Student: The target is a DUF6233 domain-containing protein from Streptomyces, possibly just one domain of it. Its site combines strands and loops, with a hydrophobic patch and an arginine-rich stretch.

Target sequence: MNDLPADLPRLHVIRTWLDLQLQTVDEAIRAAEQQAEEDAAAPGWWVQWRRRRIGRPRTGVLHRTGCWLPGTPDLTATELVAALAEHGDRIETCPVCQPDRPEA

The starting design is a helical minibinder of 89 residues: HLLAKVSPRYLDELLELAAKAADKIIDRLSIKELEKMGEIMLDYFINKNMDKIAPGFSEREKDEFEEEFKREFMRRFLKHVRELKRRRQ

Predicted starting complex, target first:
Amino acid sequence: MNDLPADLPRLHVIRTWLDLQLQTVDEAIRAAEQQAEEDAAAPGWWVQWRRRRIGRPRTGVLHRTGCWLPGTPDLTATELVAALAEHGDRIETCPVCQPDRPEA
Amino acid sequence: HLLAKVSPRYLDELLELAAKAADKIIDRLSIKELEKMGEIMLDYFINKNMDKIAPGFSEREKDEFEEEFKREFMRRFLKHVRELKRRRQ
């Protein structure tokens, strides 16, 4: 190529520099993949429980992180699956944030 | 008539908040979905504030009050939502 030197010593120096840059990129990729995995395990849902009524089972509304109502997400995907298995017939979904149910 | 025993400001302020929220998302949701949004907001407010709104009420009185509060809130809120949808046609 017109942009590369023709002599072996300079070519080897360039190759070494490229190897170091590649190692840096590979380390960045691994860190980003680890962060994405950690983010996927983070709490992303919360249940808004209605006021308890005499003689009625408690009901609630499911929200996700970033919903229009203020709430602290405190359920991971695994915890949400467990909550829905126990209380799912009494939990409806918020029409604004429309949370997706996680797969088990 | 438990609603008449409580300051009308709580209902008025919640309606103003709910109407502002509806104005921001009126084009994203159907009338039925906006109705549910209003109910969810009311349920949130009541769950957090019942003892401030209706101090000294028994649990039975709180249940009756909530039904009266919800009925009047939803009547006024849906009137607003239908008006907004009409103007957007």
């Amino acid at each position: 190529m017109n942009d590369l030197p023709a002599d072996l010593p300079r070519l080897h120096v360039i190759r070494t520099w490229l190897d170091l840059q590649l190692q840096t990129v590979d380390e960045a990729i691994r860190a980003a993949e680890q962060q994405a995995e950690e983010d996927a395990a983070a709490p992303g849902w919360w249940v808004q429980w209605r006021r308890r009524r005499i003689g009625r089972p408690r009901t609630g509304v499911l929200h996700r992180t970033g919903c229009w109502l203020p709430g602290t997400p405190d359920l991971t995907a695994t915890e949400l699956v467990a909550a829905l298995a126990e209380h799912g017939d009494r939990i409806e979904t918020c029409p604004v944030c429309q949370p997706d149910r996680p797969e088990a | 008539h438990l609603l008449a025993k409580v300051s009308p400001r709580y209902l008025d302020e919640l309606l103003e908040l709910a109407a502002k929220a509806a104005d921001k998302i009126i084009d994203r949701l159907s009338i039925k979905e906006l109705e549910k949004m209003g109910e969810i907001m009311l349920d949130y407010f009541i769950n957090k504030n019942m003892d401030k709104i209706a101090p000294g009420f028994s649990e039975r009185e709180k249940d009756e009050f909530e039904e009266e509060f919800k009925r009047e809130f939803m009547r006024r809120f849906l009137k607003h939502v239908r008006e907004l949808k009409r103007r957007r046609q």

How should I read the results?

Tutor: Every structure and outcome here reflects how a structure prediction model sees the interface, and none is a laboratory measurement. Each round mutates the parent sequence, meaning the best design so far, and is compared with it.

Student: We begin with L29F+E66R. The binder's loop residue L29 grazes target P95 and V96, while E66 on helix 3 forms salt bridges with target R51 and R53. What happens?

Tutor: The pair scores far below the parent sequence and is dropped. The model cannot place the binder with confidence. An arginine facing target arginines probably causes repulsion, though neither mutation is isolated.

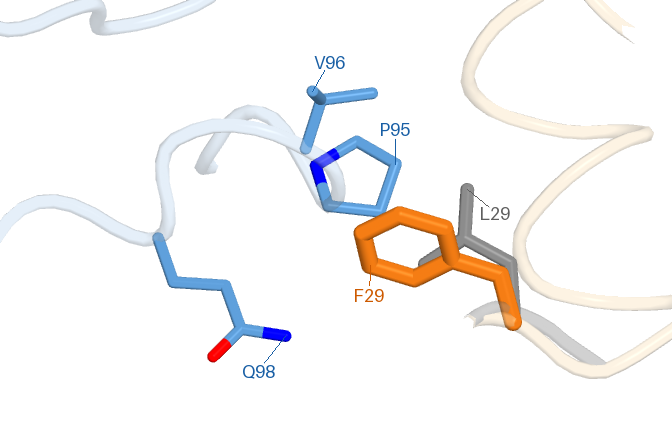
L29F is overlaid on the earlier pose near target P95, V96 and Q98, with the old side chain gray, the new one orange and target residues blue. Here and below, any dashes link polar atoms that lie close in one sampled model; the text counts only contacts that most of the models share.

Student: What about E33T, on helix 2, where the glutamate rests against target P95?

Tutor: That design is far more likely to bind, by the model, and becomes the parent sequence. T33 still meets P95, so the contacts don't explain the gain. A smaller, uncharged side chain may be easier to accommodate beside the nonpolar proline ring.

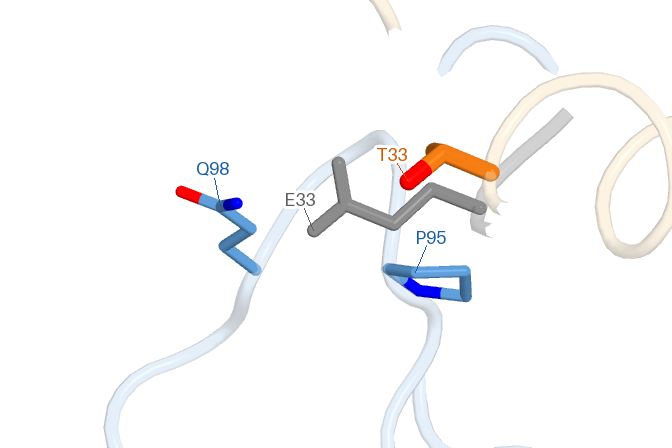
E33T is shown with target P95 and Q98.

Student: In L29R+M50A, L29 now just brushes target V96, and M50 on helix 2 lies against target R51.

Tutor: The pair is predicted to be neutral and isn't kept. R29 hydrogen-bonds to the backbone of target P95 and V96, while A50 hardly reaches R51. A gain may offset a loss, or neither may matter much.

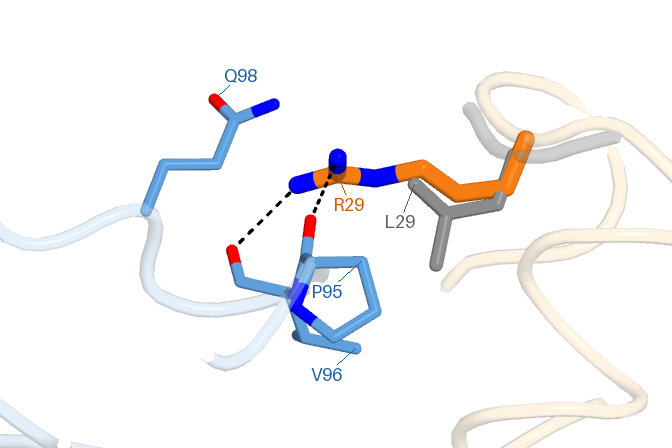
L29R appears beside target P95, V96 and Q98.

Student: And M37Q+E66R? M37 on helix 2 sits against target W68 and V96, and E66 pairs with target R51 and R53.

Tutor: It scores far below the parent sequence, and no reliable binding arrangement emerges. Charge reversal is again a suspect, but a polar amide on the hydrophobic patch could also be costly.

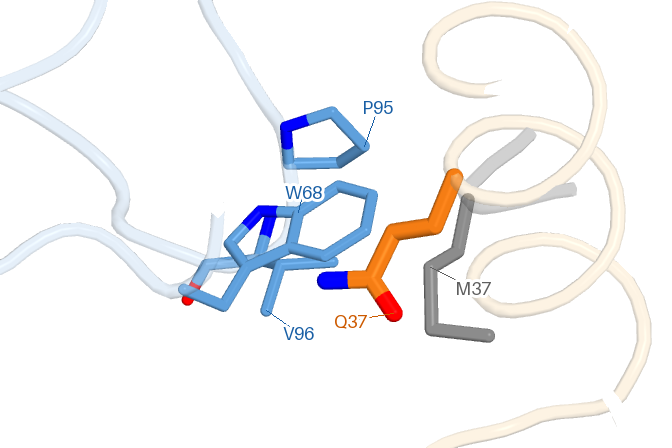
M37Q is overlaid on the earlier pose near target W68, P95 and V96.

Student: Y44Q changes a helix 2 tyrosine that contacts target W46, Q48, L69 and P70 and hydrogen-bonds to the P70 backbone. How does it fare?

Tutor: About level with the parent sequence, which stays. Q44 keeps the hydrogen bond and the Q48 contact. Binder M37, I40 and M41 lose target W68, but binder A21 picks it up and M41 reaches target L69. That rearrangement may compensate for the missing ring.

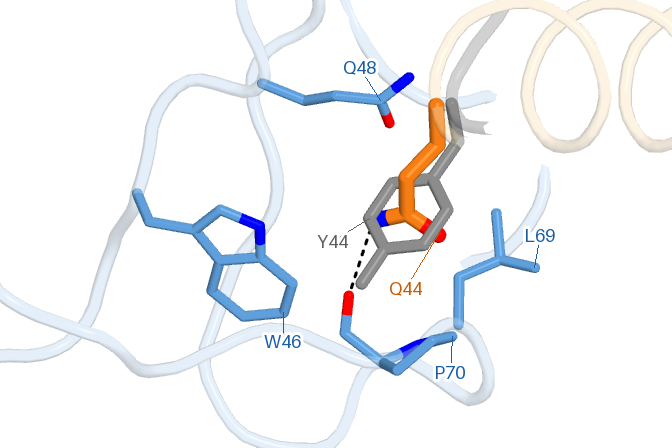
Y44Q is shown among target W46, Q48, L69 and P70.

Student: Y44S+N47E replaces that same tyrosine along with N47 on helix 2, which lies against target R50 and R51 and hydrogen-bonds to target R58 and the W49 backbone.

Tutor: The model finds it about as likely to bind, so nothing carries forward. S44 only skims Q48 and L69. E47 loses the W49 bond but stays against R50 and R51 and forms a salt bridge with R58, perhaps making up for the lost packing.

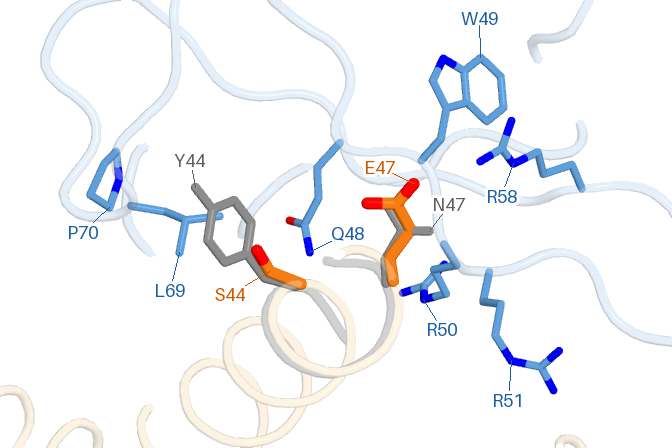
Y44S+N47E is shown with target Q48, W49, R50, R51, R58, L69 and P70.

Student: What if N47L alone replaces that asparagine, with its hydrogen bonds to target W49 and R58?

Tutor: The prediction is neutral, and N47 stays. Leucine keeps only the contact with target R51, which suggests those hydrogen bonds are dispensable. Exposed polar groups can bond to water instead, so pairing them often gains little.

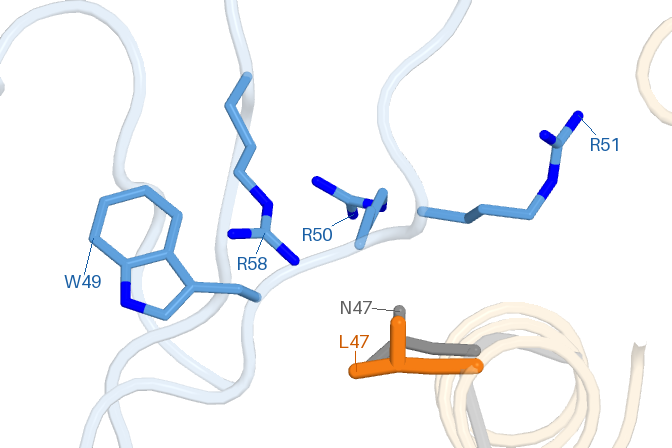
N47L appears beside target W49, R50, R51 and R58.

Student: On helix 3 we have E59Y+D63H. Both acids form salt bridges with target R51. E59 also touches target I54, while D63 touches target R53 and hydrogen-bonds to the I54 backbone.

Tutor: Together they are predicted to be strongly deleterious. Y59 contacts I54 and bonds to its backbone, but H63 makes only glancing contact with R51 and R53. Removing both negative charges beside this positive loop is a plausible cause.

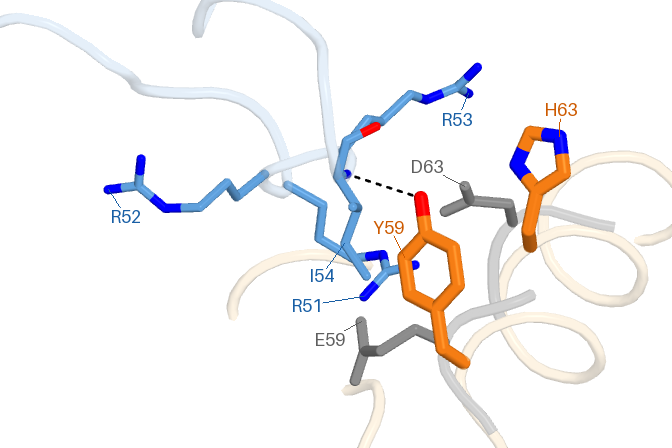
E59Y+D63H is shown along target R51, R52, R53 and I54.

Student: How does E66Y do, given the glutamate's salt bridges with target R51 and R53?

Tutor: It scores about the same, leaving the parent sequence unchanged. Y66 gives up the salt bridges and lies against R53. An aromatic ring can sit comfortably on arginine, so this position seems not to require a negative charge.

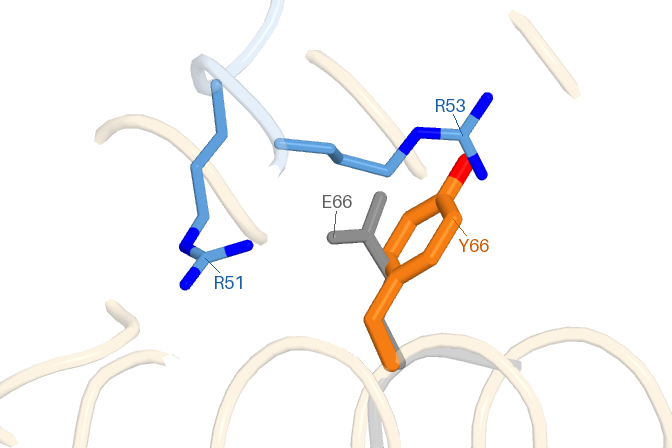
E66Y appears with target R51 and R53.

Student: K36Y is on helix 2. The lysine touches target P95 and forms a salt bridge with target E92, but is also near the like-charged target R50.

Tutor: This variant is less likely to bind, by the model. Y36 keeps P95 without the salt bridge, and binder Y44 loses target W46. Those losses may outweigh any relief from repulsion.

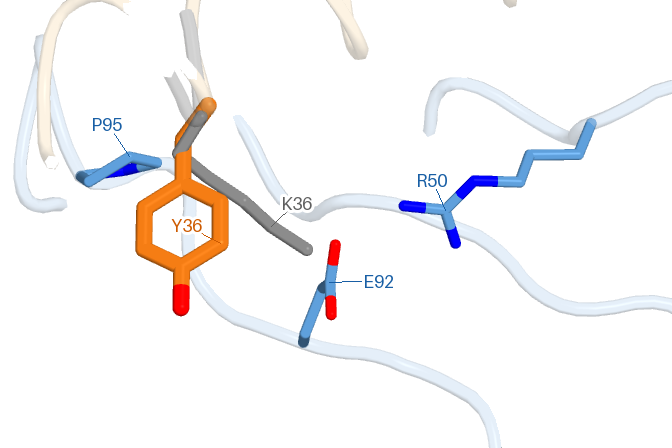
K36Y is shown with target R50, E92 and P95.

Student: What about M37Y+K62D? M37 rests on target W68 and V96, while K62 on helix 3 scarcely meets target R51.

Tutor: The pair falls far below the parent sequence. Both new residues keep the old contacts, but elsewhere binder I40 loses target P95, binder Y44 loses target W46, and binder E59 loses its salt bridge to R51. The bulkier tyrosine might shift the helix, though K62D could contribute.

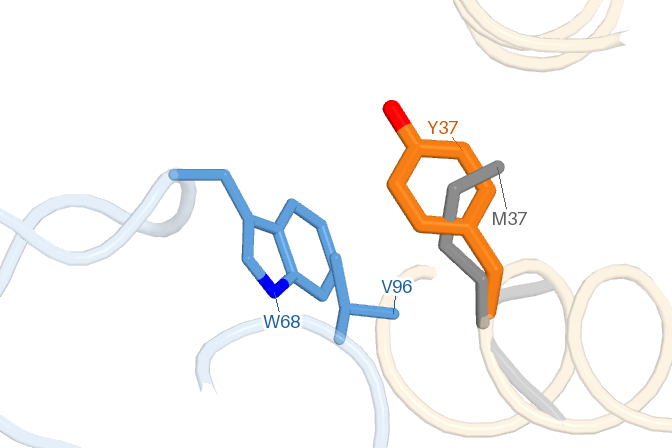
M37Y appears against target W68 and V96.

Student: Y44L puts leucine where tyrosine spans target W46, Q48, L69 and P70 and bonds to the P70 backbone. What is the prediction?

Tutor: It is predicted to be deleterious. L44 touches only Q48 and P70, with no hydrogen bond. Binder I40 and M41 lose target W68 as binder A21 gains it. Since glutamine tolerates a similar shift, and serine alongside N47E gets by with little contact, these changes don't fully explain the drop.

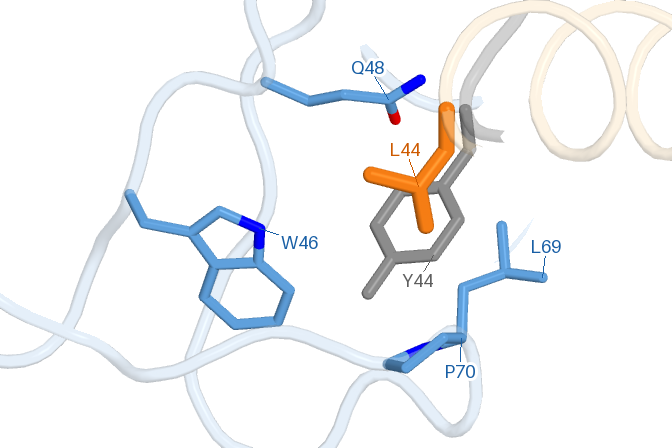
Y44L is shown among target W46, Q48, L69 and P70.

Student: Consider I40T+N47D. I40 on helix 2 nestles against target V61, W68 and P95, with a backbone hydrogen bond to target Q48. N47 contacts target W49, R50, R51 and R58.

Tutor: By the model, binding becomes far less likely. T40 keeps the backbone bond but loses the hydrophobic contacts, D47 hardly engages its neighbors, and binder K36 loses its salt bridge to target E92. Other replacements at 47 are tolerated, so I suspect I40T, though this pair cannot establish that.

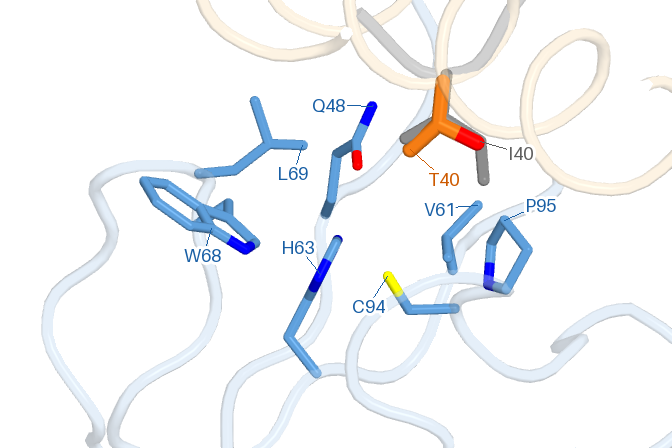
I40T is shown with nearby target residues, including Q48, V61, W68 and P95.

Student: And K36L+E66R? K36 sits by target R50, E92 and P95, and E66 pairs with target R51 and R53.

Tutor: It scores far below the parent sequence, with the binder's placement left uncertain. E66R has now given this result with three different partners. That points toward repulsion from the arginine loop, although E66R is never tested alone.

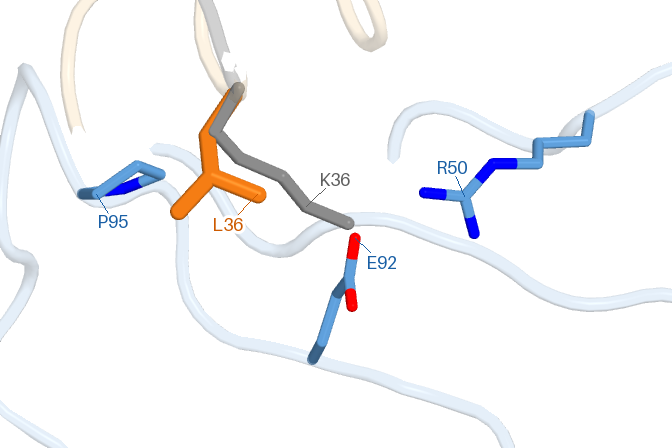
K36L is overlaid on the earlier pose near target R50, E92 and P95.

Student: In E59Y+R60E, E59 pairs with target R51 and touches target I54, which its helix 3 neighbor R60 only grazes.

Tutor: The predicted effect is neutral, so neither is kept. Y59 lies along target R52, R53 and I54 and bonds to the R52 backbone, while E60 contacts I54. This makes D63H the likelier culprit in E59Y+D63H, although E60 may compensate here by restoring negative charge.

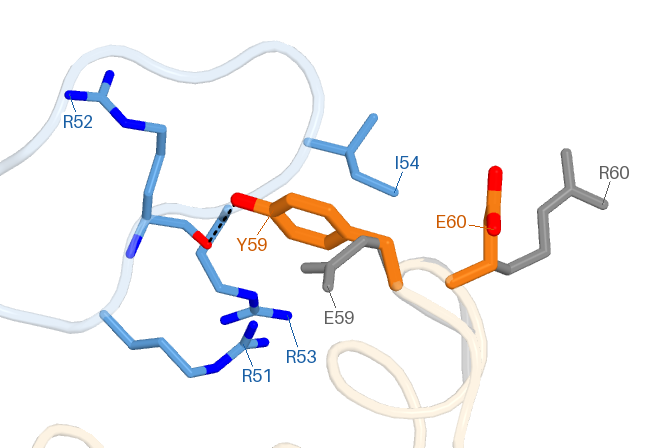
E59Y+R60E is shown along target R51, R52, R53 and I54.

Student: M37F+Y44L changes the methionine on target W68 and V96 and the tyrosine on target W46, Q48, L69 and P70. How does it compare?

Tutor: It scores below the parent sequence. F37 meets L69 and V96, and L44 keeps Q48 and P70. Binder I40 and M41 trade W68 for L69, while binder I25 reaches W68. Y44L alone is also unfavorable, so M37F cannot be assigned the loss.

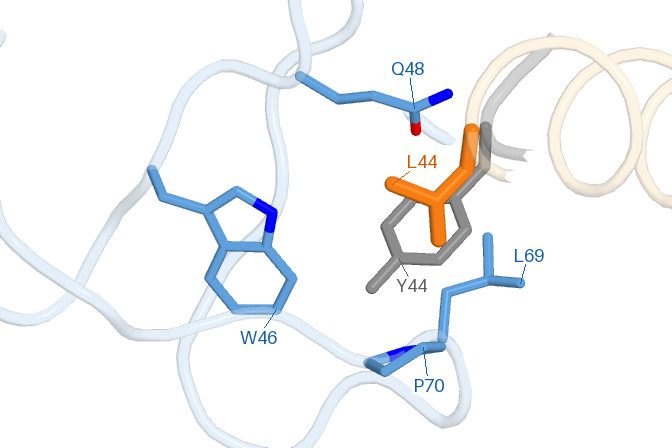
Y44L, from M37F+Y44L, appears with target W46, Q48, L69 and P70.

Student: What does I40N do, where isoleucine contacts target V61, W68 and P95?

Tutor: It is predicted to be strongly deleterious. The backbone bond to target Q48 survives, but the nonpolar contacts vanish. This single mutation supports the inference from threonine that position 40 needs a hydrophobic side chain to fill that space.

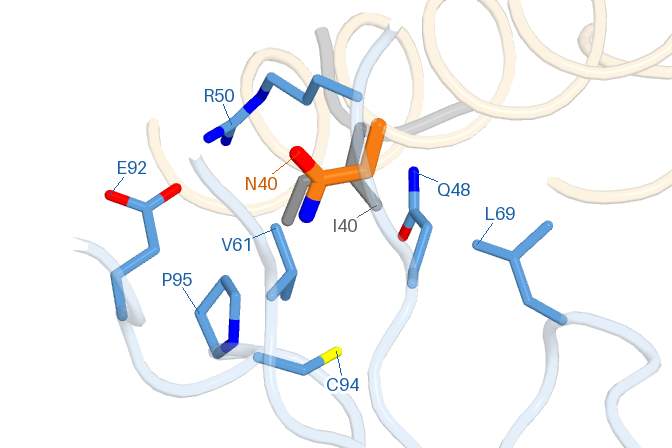
I40N is shown with nearby target residues, including Q48, V61, L69 and P95.

Student: And I25Y+Y44F? I25 on helix 1 just brushes target V96. Y44 contacts target W46, Q48, L69 and P70 and bonds to the P70 backbone.

Tutor: The pair scores above the parent sequence and replaces it. Y25 settles against target W68 and V96, while F44 keeps the ring's contacts without the hydrogen bond. Wider coverage of the hydrophobic patch is a plausible reason, but neither mutation can take the credit alone.

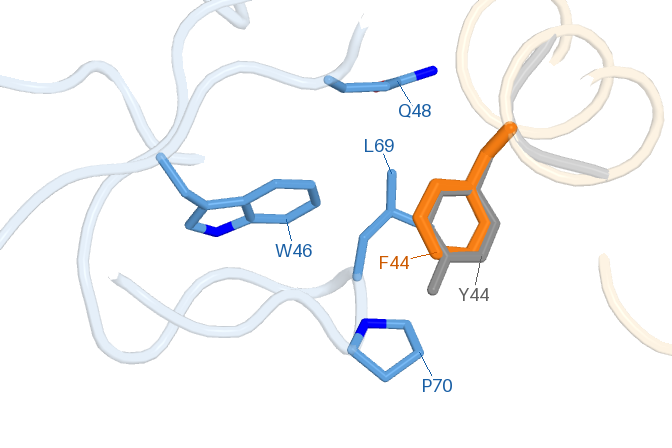
Y44F is shown among target W46, Q48, L69 and P70.

Student: Which design is best overall?

Tutor: The one carrying I25Y+E33T+Y44F, which scores far above the start and has a confidently predicted interface.

Final sequence: HLLAKVSPRYLDELLELAAKAADKYIDRLSIKTLEKMGEIMLDFFINKNMDKIAPGFSEREKDEFEEEFKREFMRRFLKHVRELKRRRQ

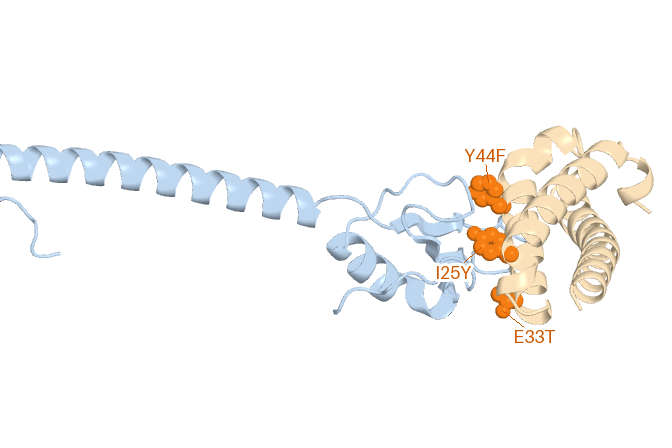
The final complex shows the target in pale blue and the binder in pale orange, with the side chains from I25Y+E33T+Y44F as orange spheres.

Student: So what does this target want from a binder?

Tutor: The predictions favor a hydrophobic face on helix 2. Binder I40, against target V61, W68 and P95, has the clearest support, with binder M37 and M41 also covering W68. They favor threonine over glutamate at binder position 33, and the aromatic combination of Y25 and F44. Lysine is preferred to tyrosine at 36, although its salt bridge is absent from the final model.

Toward the target's arginine loop, they favor an acidic surface: binder D43 meets target R50, while binder E59, D63 and E66 gather around target R51 and R53. Binder position 47 tolerates some change, and 66 accepts tyrosine.

The predictions argue against polar residues at 40, leucine at 44, and removing the acids at 59 and 63 together. On evidence from paired mutations only, they also discourage replacing M37 and, most consistently, putting arginine at 66.